# Reading substitutions in a minibinder against a Vibrionaceae toxin

The target is a toxin from Vibrionaceae: MSKYVLSTGAQTDLIDIRQYTLDKWGQVQWKGYFAELKSTMILLAENPAIGAKTLDLGDNYFRFPLKHHVIYYIQQPTQIVIVAVLGKSMSPQKHFEIIN

The starting minibinder is the first parent sequence: SMTELEAHEIIKDAIGELIELKREKGPPDDAELARRLAEFKEVNVVVFFGKLADEPVPEELFEELRRKADALVERVRELAAR

The two are predicted to dock like this:
Amino acid sequence: MSKYVLSTGAQTDLIDIRQYTLDKWGQVQWKGYFAELKSTMILLAENPAIGAKTLDLGDNYFRFPLKHHVIYYIQQPTQIVIVAVLGKSMSPQKHFEIIN
Amino acid sequence: SMTELEAHEIIKDAIGELIELKREKGPPDDAELARRLAEFKEVNVVVFFGKLADEPVPEELFEELRRKADALVERVRELAAR
């Protein structure tokens, strides 16, 4: 069984994406997009090597792009940690610096 | 929904107990606590995803959350009493 967990930052990112999507397009669009996000996170937990290494963020940092967002995660021996879900125009380094 | 609010309160209360232990005694080095915390976090992800999907918390999931939170808090309190 492949495991994944979410950092506090990733949880906040998802809450923000939900609020923005609900405000702009409503519940049907959010449910569809969240299903895509969730299935992608499950896929990454099952196949952590399919993401691209993000060496400028540190060892074991990976990213996997979707149409509108990029999922950032850390690969650990028995799980992945989803650390952020950021819009494609956002800088991950500035976002991570605020969180530490 | 009422079960969603109750789930949130269970999670908040359990995490609060752990934070207080860390504040009082420093970060614990305890294998049983780590195991119970990991199990609790697994249930938390499922509850969090249900909340994001605007779905009610099923009774079975709520019961599992209660059991994992109670087990975590039990160990936290044992360590705090030492």

All structures and binding effects described here are computed rather than measured.

## Candidate 1: D54S

Asp54, in a binder loop, forms a salt bridge with target Arg18. The binder carrying D54S is predicted to underperform the parent sequence in binding the target. No reliable pose emerges, but serine probably gives up the charge pairing and offers little in return. Asp54 stays.

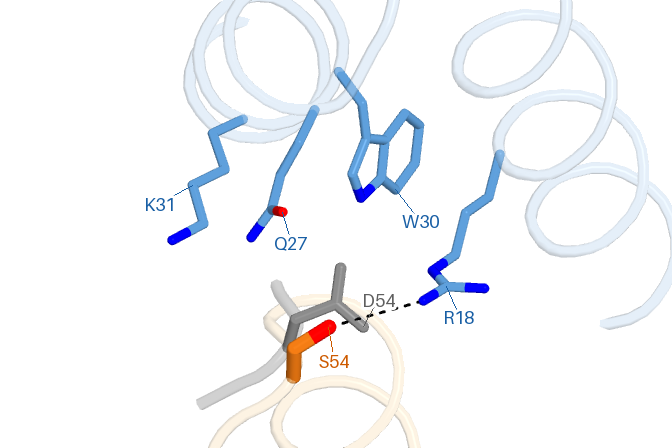
D54S is shown with the old side chain in gray, the new one in orange, and target Arg18, Gln27, Trp30 and Lys31 in blue. Only one of the repeated predictions is pictured each time, with dashes for its possible hydrogen bonds; only those that persist from model to model count as bonds in the text.

## Candidate 2: E42D and F48Y

On binder helix 2, Glu42 forms a salt bridge with target Lys3, and Phe48 rests against target Gln11 and Ile15. The prediction for E42D with F48Y is affinity-reducing, so the parent sequence stands. The new contacts are uncertain. A shorter acid may reach the lysine less easily, or the added hydroxyl may suit its surroundings poorly.

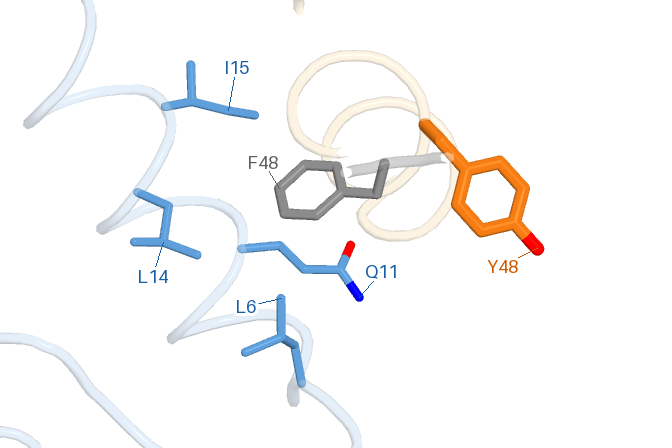
F48Y is shown beside target Leu6, Gln11, Leu14 and Ile15.

## Candidate 3: V45L and L52W

Val45, on binder helix 2, lies along target strand residues Tyr4, Val5 and Leu6. Binder Leu52 touches target Leu14 and Phe34, with backbone hydrogen bonds to Arg18 and Trp30. V45L with L52W appears to impair modelled binding, and neither is kept. The candidate cannot be placed with confidence. Both side chains grow, so crowding is plausible at either site.

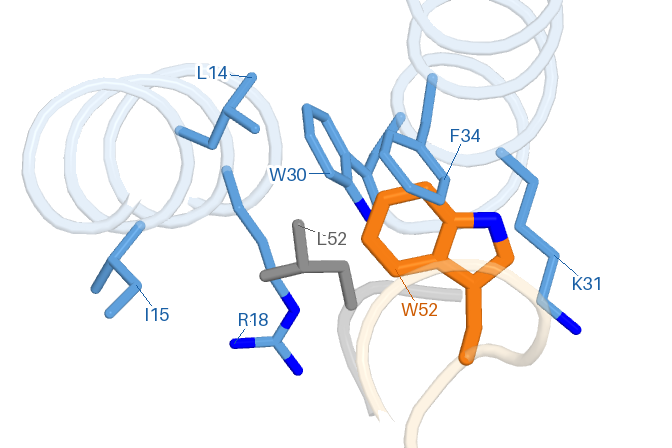
L52W is laid onto the parent pose near target Leu14, Arg18, Trp30 and Phe34.

## Candidate 4: E42L and D54S

The binder's helical Glu42 and loop Asp54 pair with target Lys3 and Arg18, respectively. With E42L and D54S, the binder is expected to bind less well than the parent sequence, which is retained. Its pose is unresolved, though removing acidic partners for these positive charges is a likely cost.

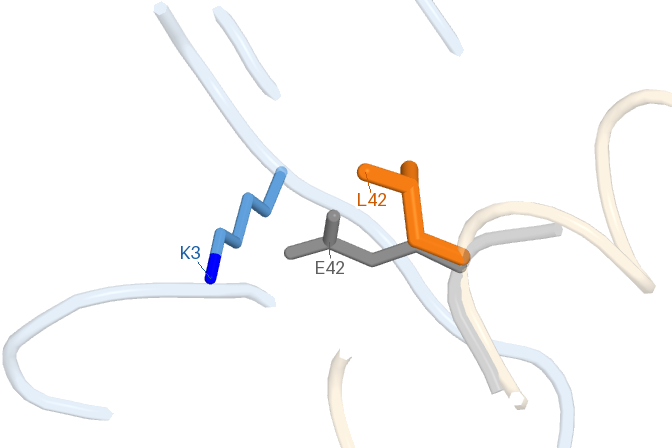
E42L is overlaid on the parent pose beside target Lys3.

## Candidate 5: L52F

Leu52, on binder helix 2, sits against target Leu14 and Phe34. On its own, L52F is computed to be affinity-reducing and is dropped. There is no dependable structure to inspect. Since both residues are hydrophobic, the size or shape of the rigid ring may be the difficulty.

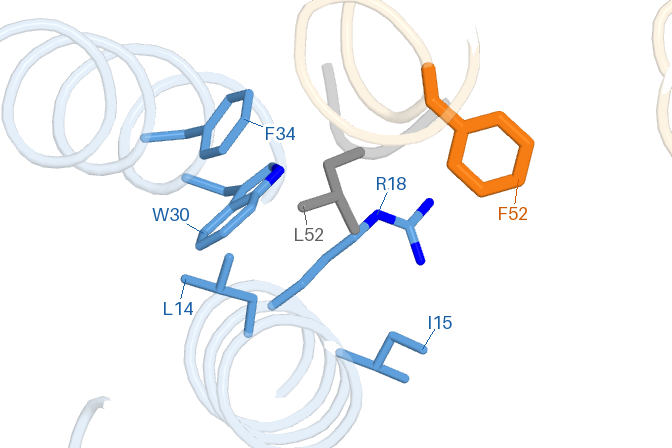
L52F is laid onto the parent pose among target Leu14, Ile15, Arg18, Trp30 and Phe34.

## Candidate 6: V45L and A53Y

Within binder helix 2, Val45 meets the target strand from Tyr4 to Leu6, and Ala53 touches target Phe34. V45L with A53Y appears to weaken predicted binding, leaving the parent sequence in place. The binding geometry is uncertain. Small side chains let a helix approach closely, and either enlargement could hold it away.

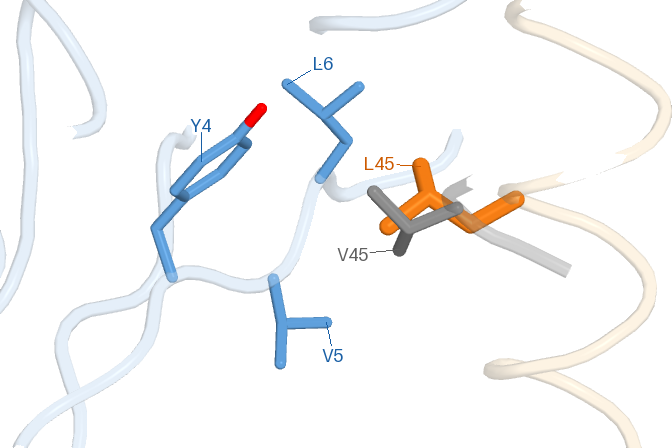
V45L is shown against target Tyr4, Val5 and Leu6.

## Candidate 7: F48N and F49V

On binder helix 2, Phe48 contacts target Gln11 and Ile15, while Phe49 reaches target Tyr4, Leu6, Phe34, Lys38 and Met41. The binder carrying F48N and F49V falls below the parent sequence in predicted binding and is set aside. No trustworthy pose results, but replacing both rings with smaller groups probably sacrifices nonpolar packing.

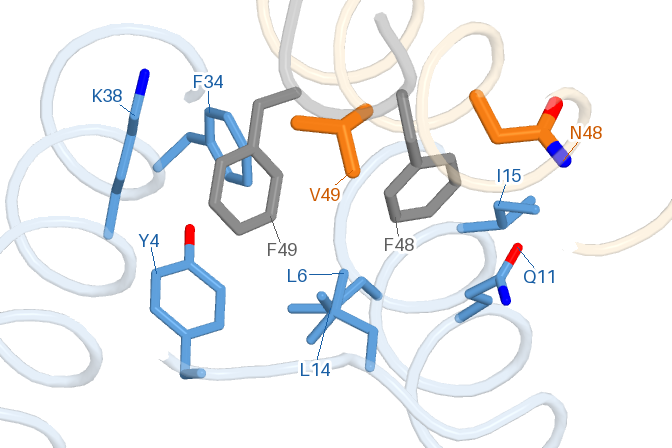
F48N and F49V are shown with target Tyr4, Leu6, Gln11, Ile15 and Phe34.

## Candidate 8: D54G and P56E

In the binder loop, Asp54 pairs with target Arg18, whereas Pro56 has no persistent target contact. The computed effect of D54G with P56E is affinity-reducing, and neither carries forward. The new contacts cannot be assigned. Glycine cannot form the salt bridge, and both substitutions may loosen the loop.

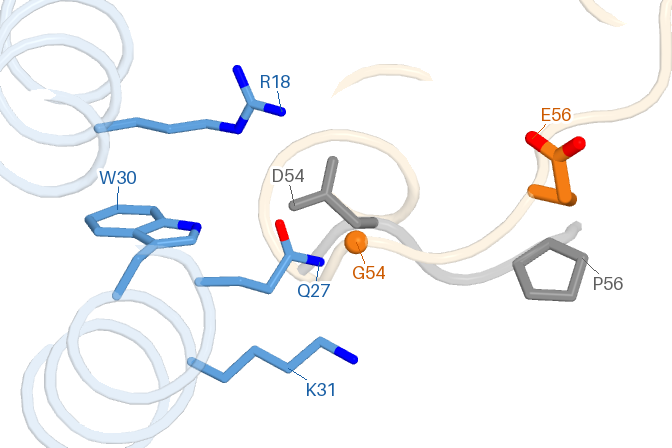
D54G and P56E are shown with target Arg18, Gln27, Trp30 and Lys31.

## Candidate 9: E4L

Glu4, on binder helix 1, makes no lasting contact with the target. E4L appears to improve predicted binding, and this candidate becomes the parent sequence.

Leu4 settles against target Ile15 and Arg18. Binder His8 also gains hydrogen bonds to target Gln11 and Thr12, while binder Glu42 and Val45 lose their packing against target Lys3 and Leu6, respectively. Leucine suits both isoleucine and the carbon stem of arginine, so it probably helps anchor helix 1.

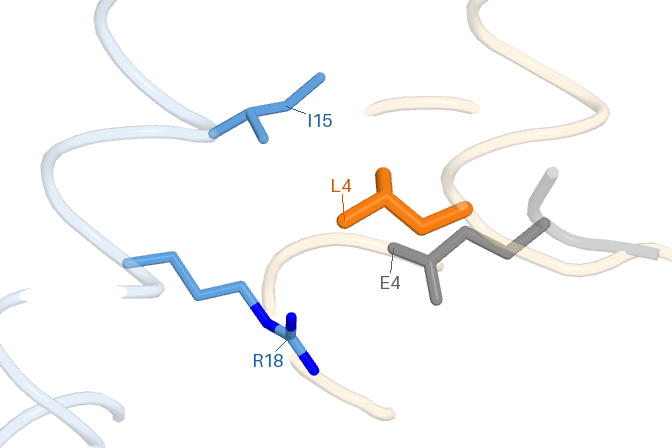
E4L is shown beside target Ile15 and Arg18, with the old binder laid onto the new pose.

## Candidate 10: N44I and D54Y

Asn44, on binder helix 2, hydrogen-bonds to target Gln11, and the binder's loop Asp54 pairs with target Arg18. Carrying N44I and D54Y, the binder is predicted to bind far less well than the parent sequence, so both are discarded. Its placement is unreliable. Isoleucine lacks a hydrogen-bonding side chain and tyrosine lacks the charge, and either loss could be responsible.

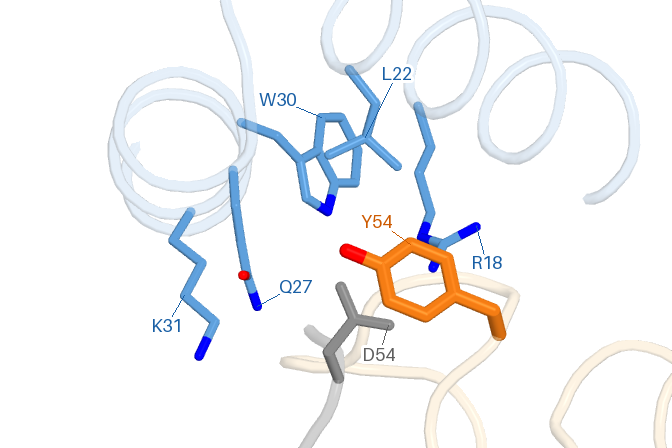
D54Y is overlaid on the parent pose near target Arg18, Leu22, Gln27, Trp30 and Lys31.

## Candidate 11: I11H and I19K

On binder helix 1, Ile11 leans on target Gln11, and Ile19 only grazes target Glu97. The prediction for I11H with I19K is strongly affinity-enhancing, and both join E4L in the parent sequence.

His11 fits against target Ser7, Thr8 and Gln11, hydrogen-bonding to Thr8 and the backbone of Leu6. Lys19 has no consistent partner in this model. Binder Lys41 gains a hydrogen bond to the same target backbone. Elsewhere, binder Leu5 takes over from Leu52 in touching target Ile15, and binder Lys12 takes over from binder Ile15 at target Thr8.

Histidine's polar ring plausibly satisfies groups that isoleucine can only cover, although the two substitutions are not tested apart.

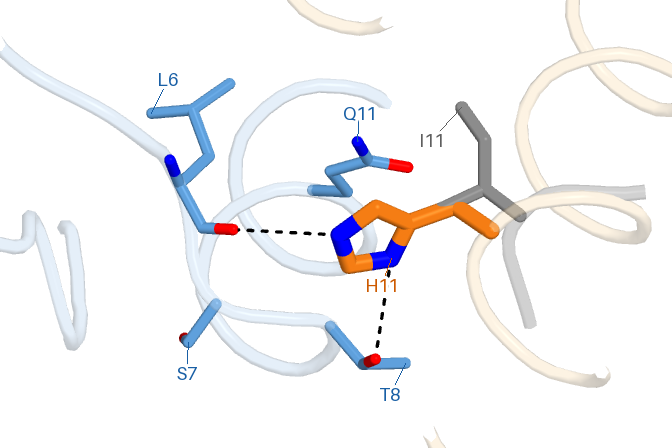
I11H is shown with target Leu6, Ser7, Thr8 and Gln11.

## Candidate 12: F48Q and L52Y

On binder helix 2, Phe48 touches target Gln11 and Ile15, and Leu52 lies among target Leu14, Arg18, Trp30 and Phe34. F48Q with L52Y appears to impair computed binding severely, and the parent sequence is unchanged. No clear pose is available. Glutamine may supply too little hydrophobic surface, while tyrosine may fit poorly, as L52F suggests for a ring here.

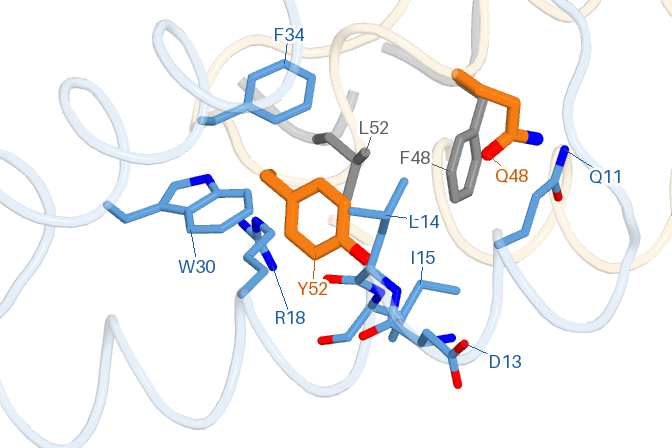
F48Q and L52Y are laid onto the parent pose near target Gln11, Leu14, Ile15, Trp30 and Phe34.

## Candidate 13: F49M and D54W

Phe49, on binder helix 2, contacts target Tyr4, Leu6, Phe34, Lys38 and Met41, while the binder's loop Asp54 pairs with target Arg18. The binder carrying F49M and D54W is predicted to outperform the parent sequence in binding and replaces it.

Met49 keeps the old contacts except Met41. Trp54 trades the salt bridge for packing across target Arg18, Leu22, Gln27, Trp30 and Lys31. Binder Glu55 gains a salt bridge with target Lys38, and binder Leu52 stops packing against target Arg18. The broad indole ring may bury enough surface to repay the lost charge pair, but flexible methionine could also contribute.

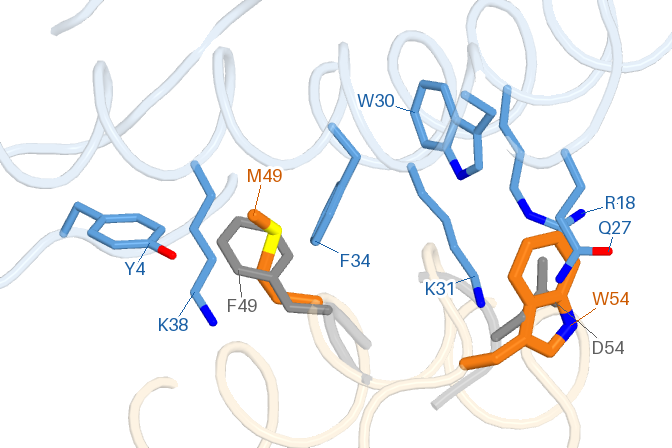
F49M and D54W are shown with target Tyr4, Arg18, Trp30, Lys31, Phe34 and Lys38.

## Candidate 14: K12Q

Lys12, on binder helix 1, rests against target Thr8. K12Q is computed to be strongly affinity-reducing, so lysine stays. The candidate has no reliable pose, and the modest contact with Thr8 does not explain so large an effect.

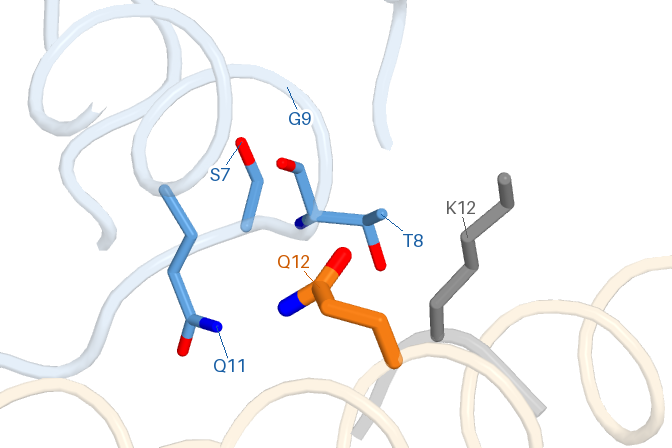
K12Q is overlaid on the parent pose beside target Ser7, Thr8, Gly9 and Gln11.

## Candidate 15: L52D and W54N

The binder's helical Leu52 meets target Leu14, Trp30 and Phe34, and its loop Trp54 covers the adjoining patch around target Arg18 and Leu22. L52D with W54N appears to weaken predicted binding greatly, and neither is adopted. The new arrangement is uncertain. Small polar residues probably forfeit much of this packing, and burying an aspartate would add a further cost.

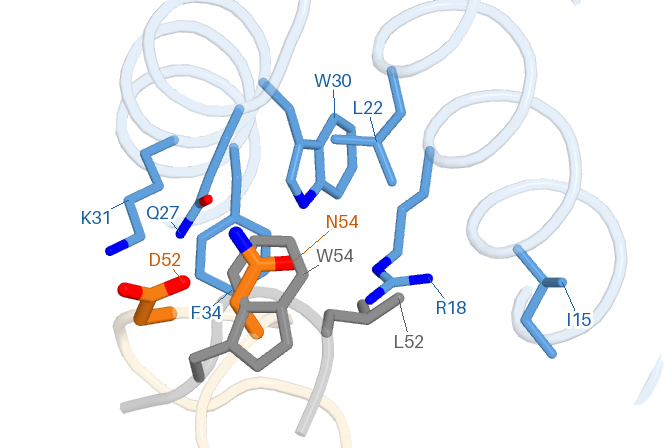
L52D and W54N are laid onto the parent pose near target Arg18, Leu22, Trp30 and Phe34.

## Candidate 16: I15Y and F48T

Ile15, on binder helix 1, just brushes target Thr8, while Phe48 on helix 2 contacts target Leu6, Gln11, Leu14 and Ile15. With I15Y and F48T, the binder falls far below the parent sequence in predicted binding and is not kept.

Tyr15 still hardly reaches target Thr8. Thr48 retains target Leu6 and Gln11 but loses Leu14 and Ile15. Binder Leu52 picks up target Ile15, and binder Lys41 loses its hydrogen bond to the target backbone. Reduced hydrophobic packing at position 48 is a likely cause, though a cost from tyrosine cannot be excluded.

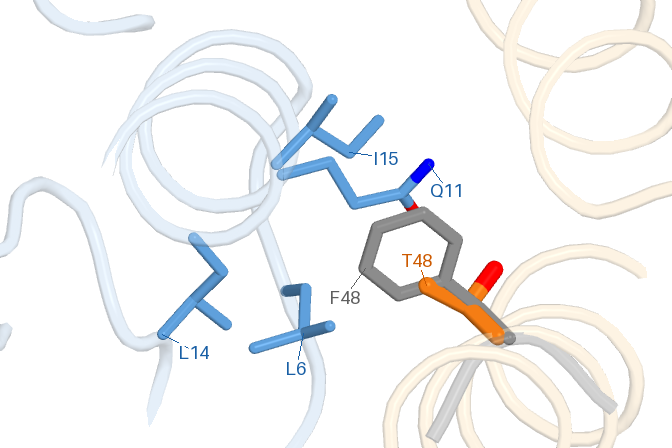
F48T is shown with target Leu6, Gln11, Leu14 and Ile15.

## Candidate 17: K12L

This substitution returns to Lys12 on binder helix 1, which touches target Thr8. The prediction for K12L is strongly affinity-reducing, and the parent sequence stands. No dependable pose emerges. Since polar glutamine and nonpolar leucine both fare poorly, lysine's charge or length may matter, although the contacts do not show why.

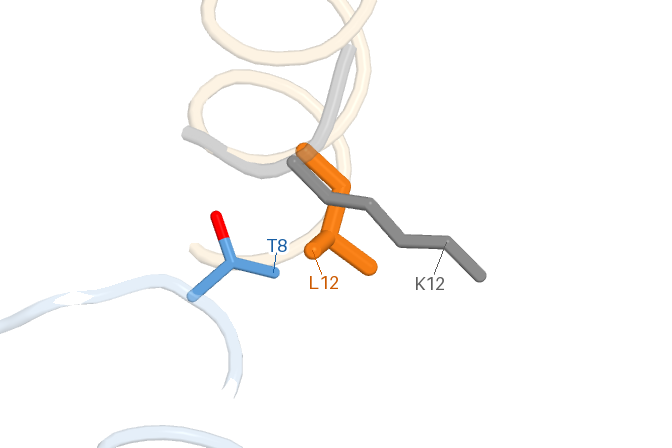
K12L is overlaid on the parent pose beside target Thr8.

## What the predictions favor

Candidate 13 is the best design overall, with predicted binding far better than that of the start. It carries E4L, I11H, I19K, F49M and D54W.

Its sequence is: SMTLLEAHEIHKDAIGELKELKREKGPPDDAELARRLAEFKEVNVVVFMGKLAWEPVPEELFEELRRKADALVERVRELAAR

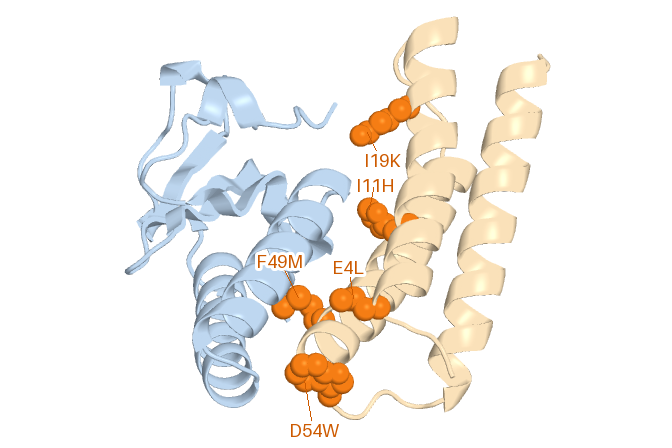
The final complex shows the target in pale blue and the binder in pale orange, with side chains that differ from the start as orange spheres.

The predictions favor a hydrophobic face on binder helix 2, where Val45, Phe48, Met49, Leu52 and Ala53 cover target Tyr4, Leu6, Leu14, Ile15 and Phe34. Leucine at binder position 4 extends that face toward target Arg18. Tryptophan at 54, tested only alongside Met49, adds broad packing around target Trp30.

The favored design also matches the target's polar groups. Binder His8 and Asn44 hydrogen-bond to target Gln11, and binder His11 and Lys41 to the backbone of target Leu6. In the final model, binder Lys19 and Glu55 form salt bridges with target Glu97 and Lys38, respectively. Lysine is preferred at binder position 12.

The predictions disfavor aromatic rings at binder position 52 and small neutral residues at 54. Paired substitutions also suggest, less firmly, avoiding larger residues at 45 and 53, polar replacements at 48 and 52, and the loss of Glu42 or Asn44.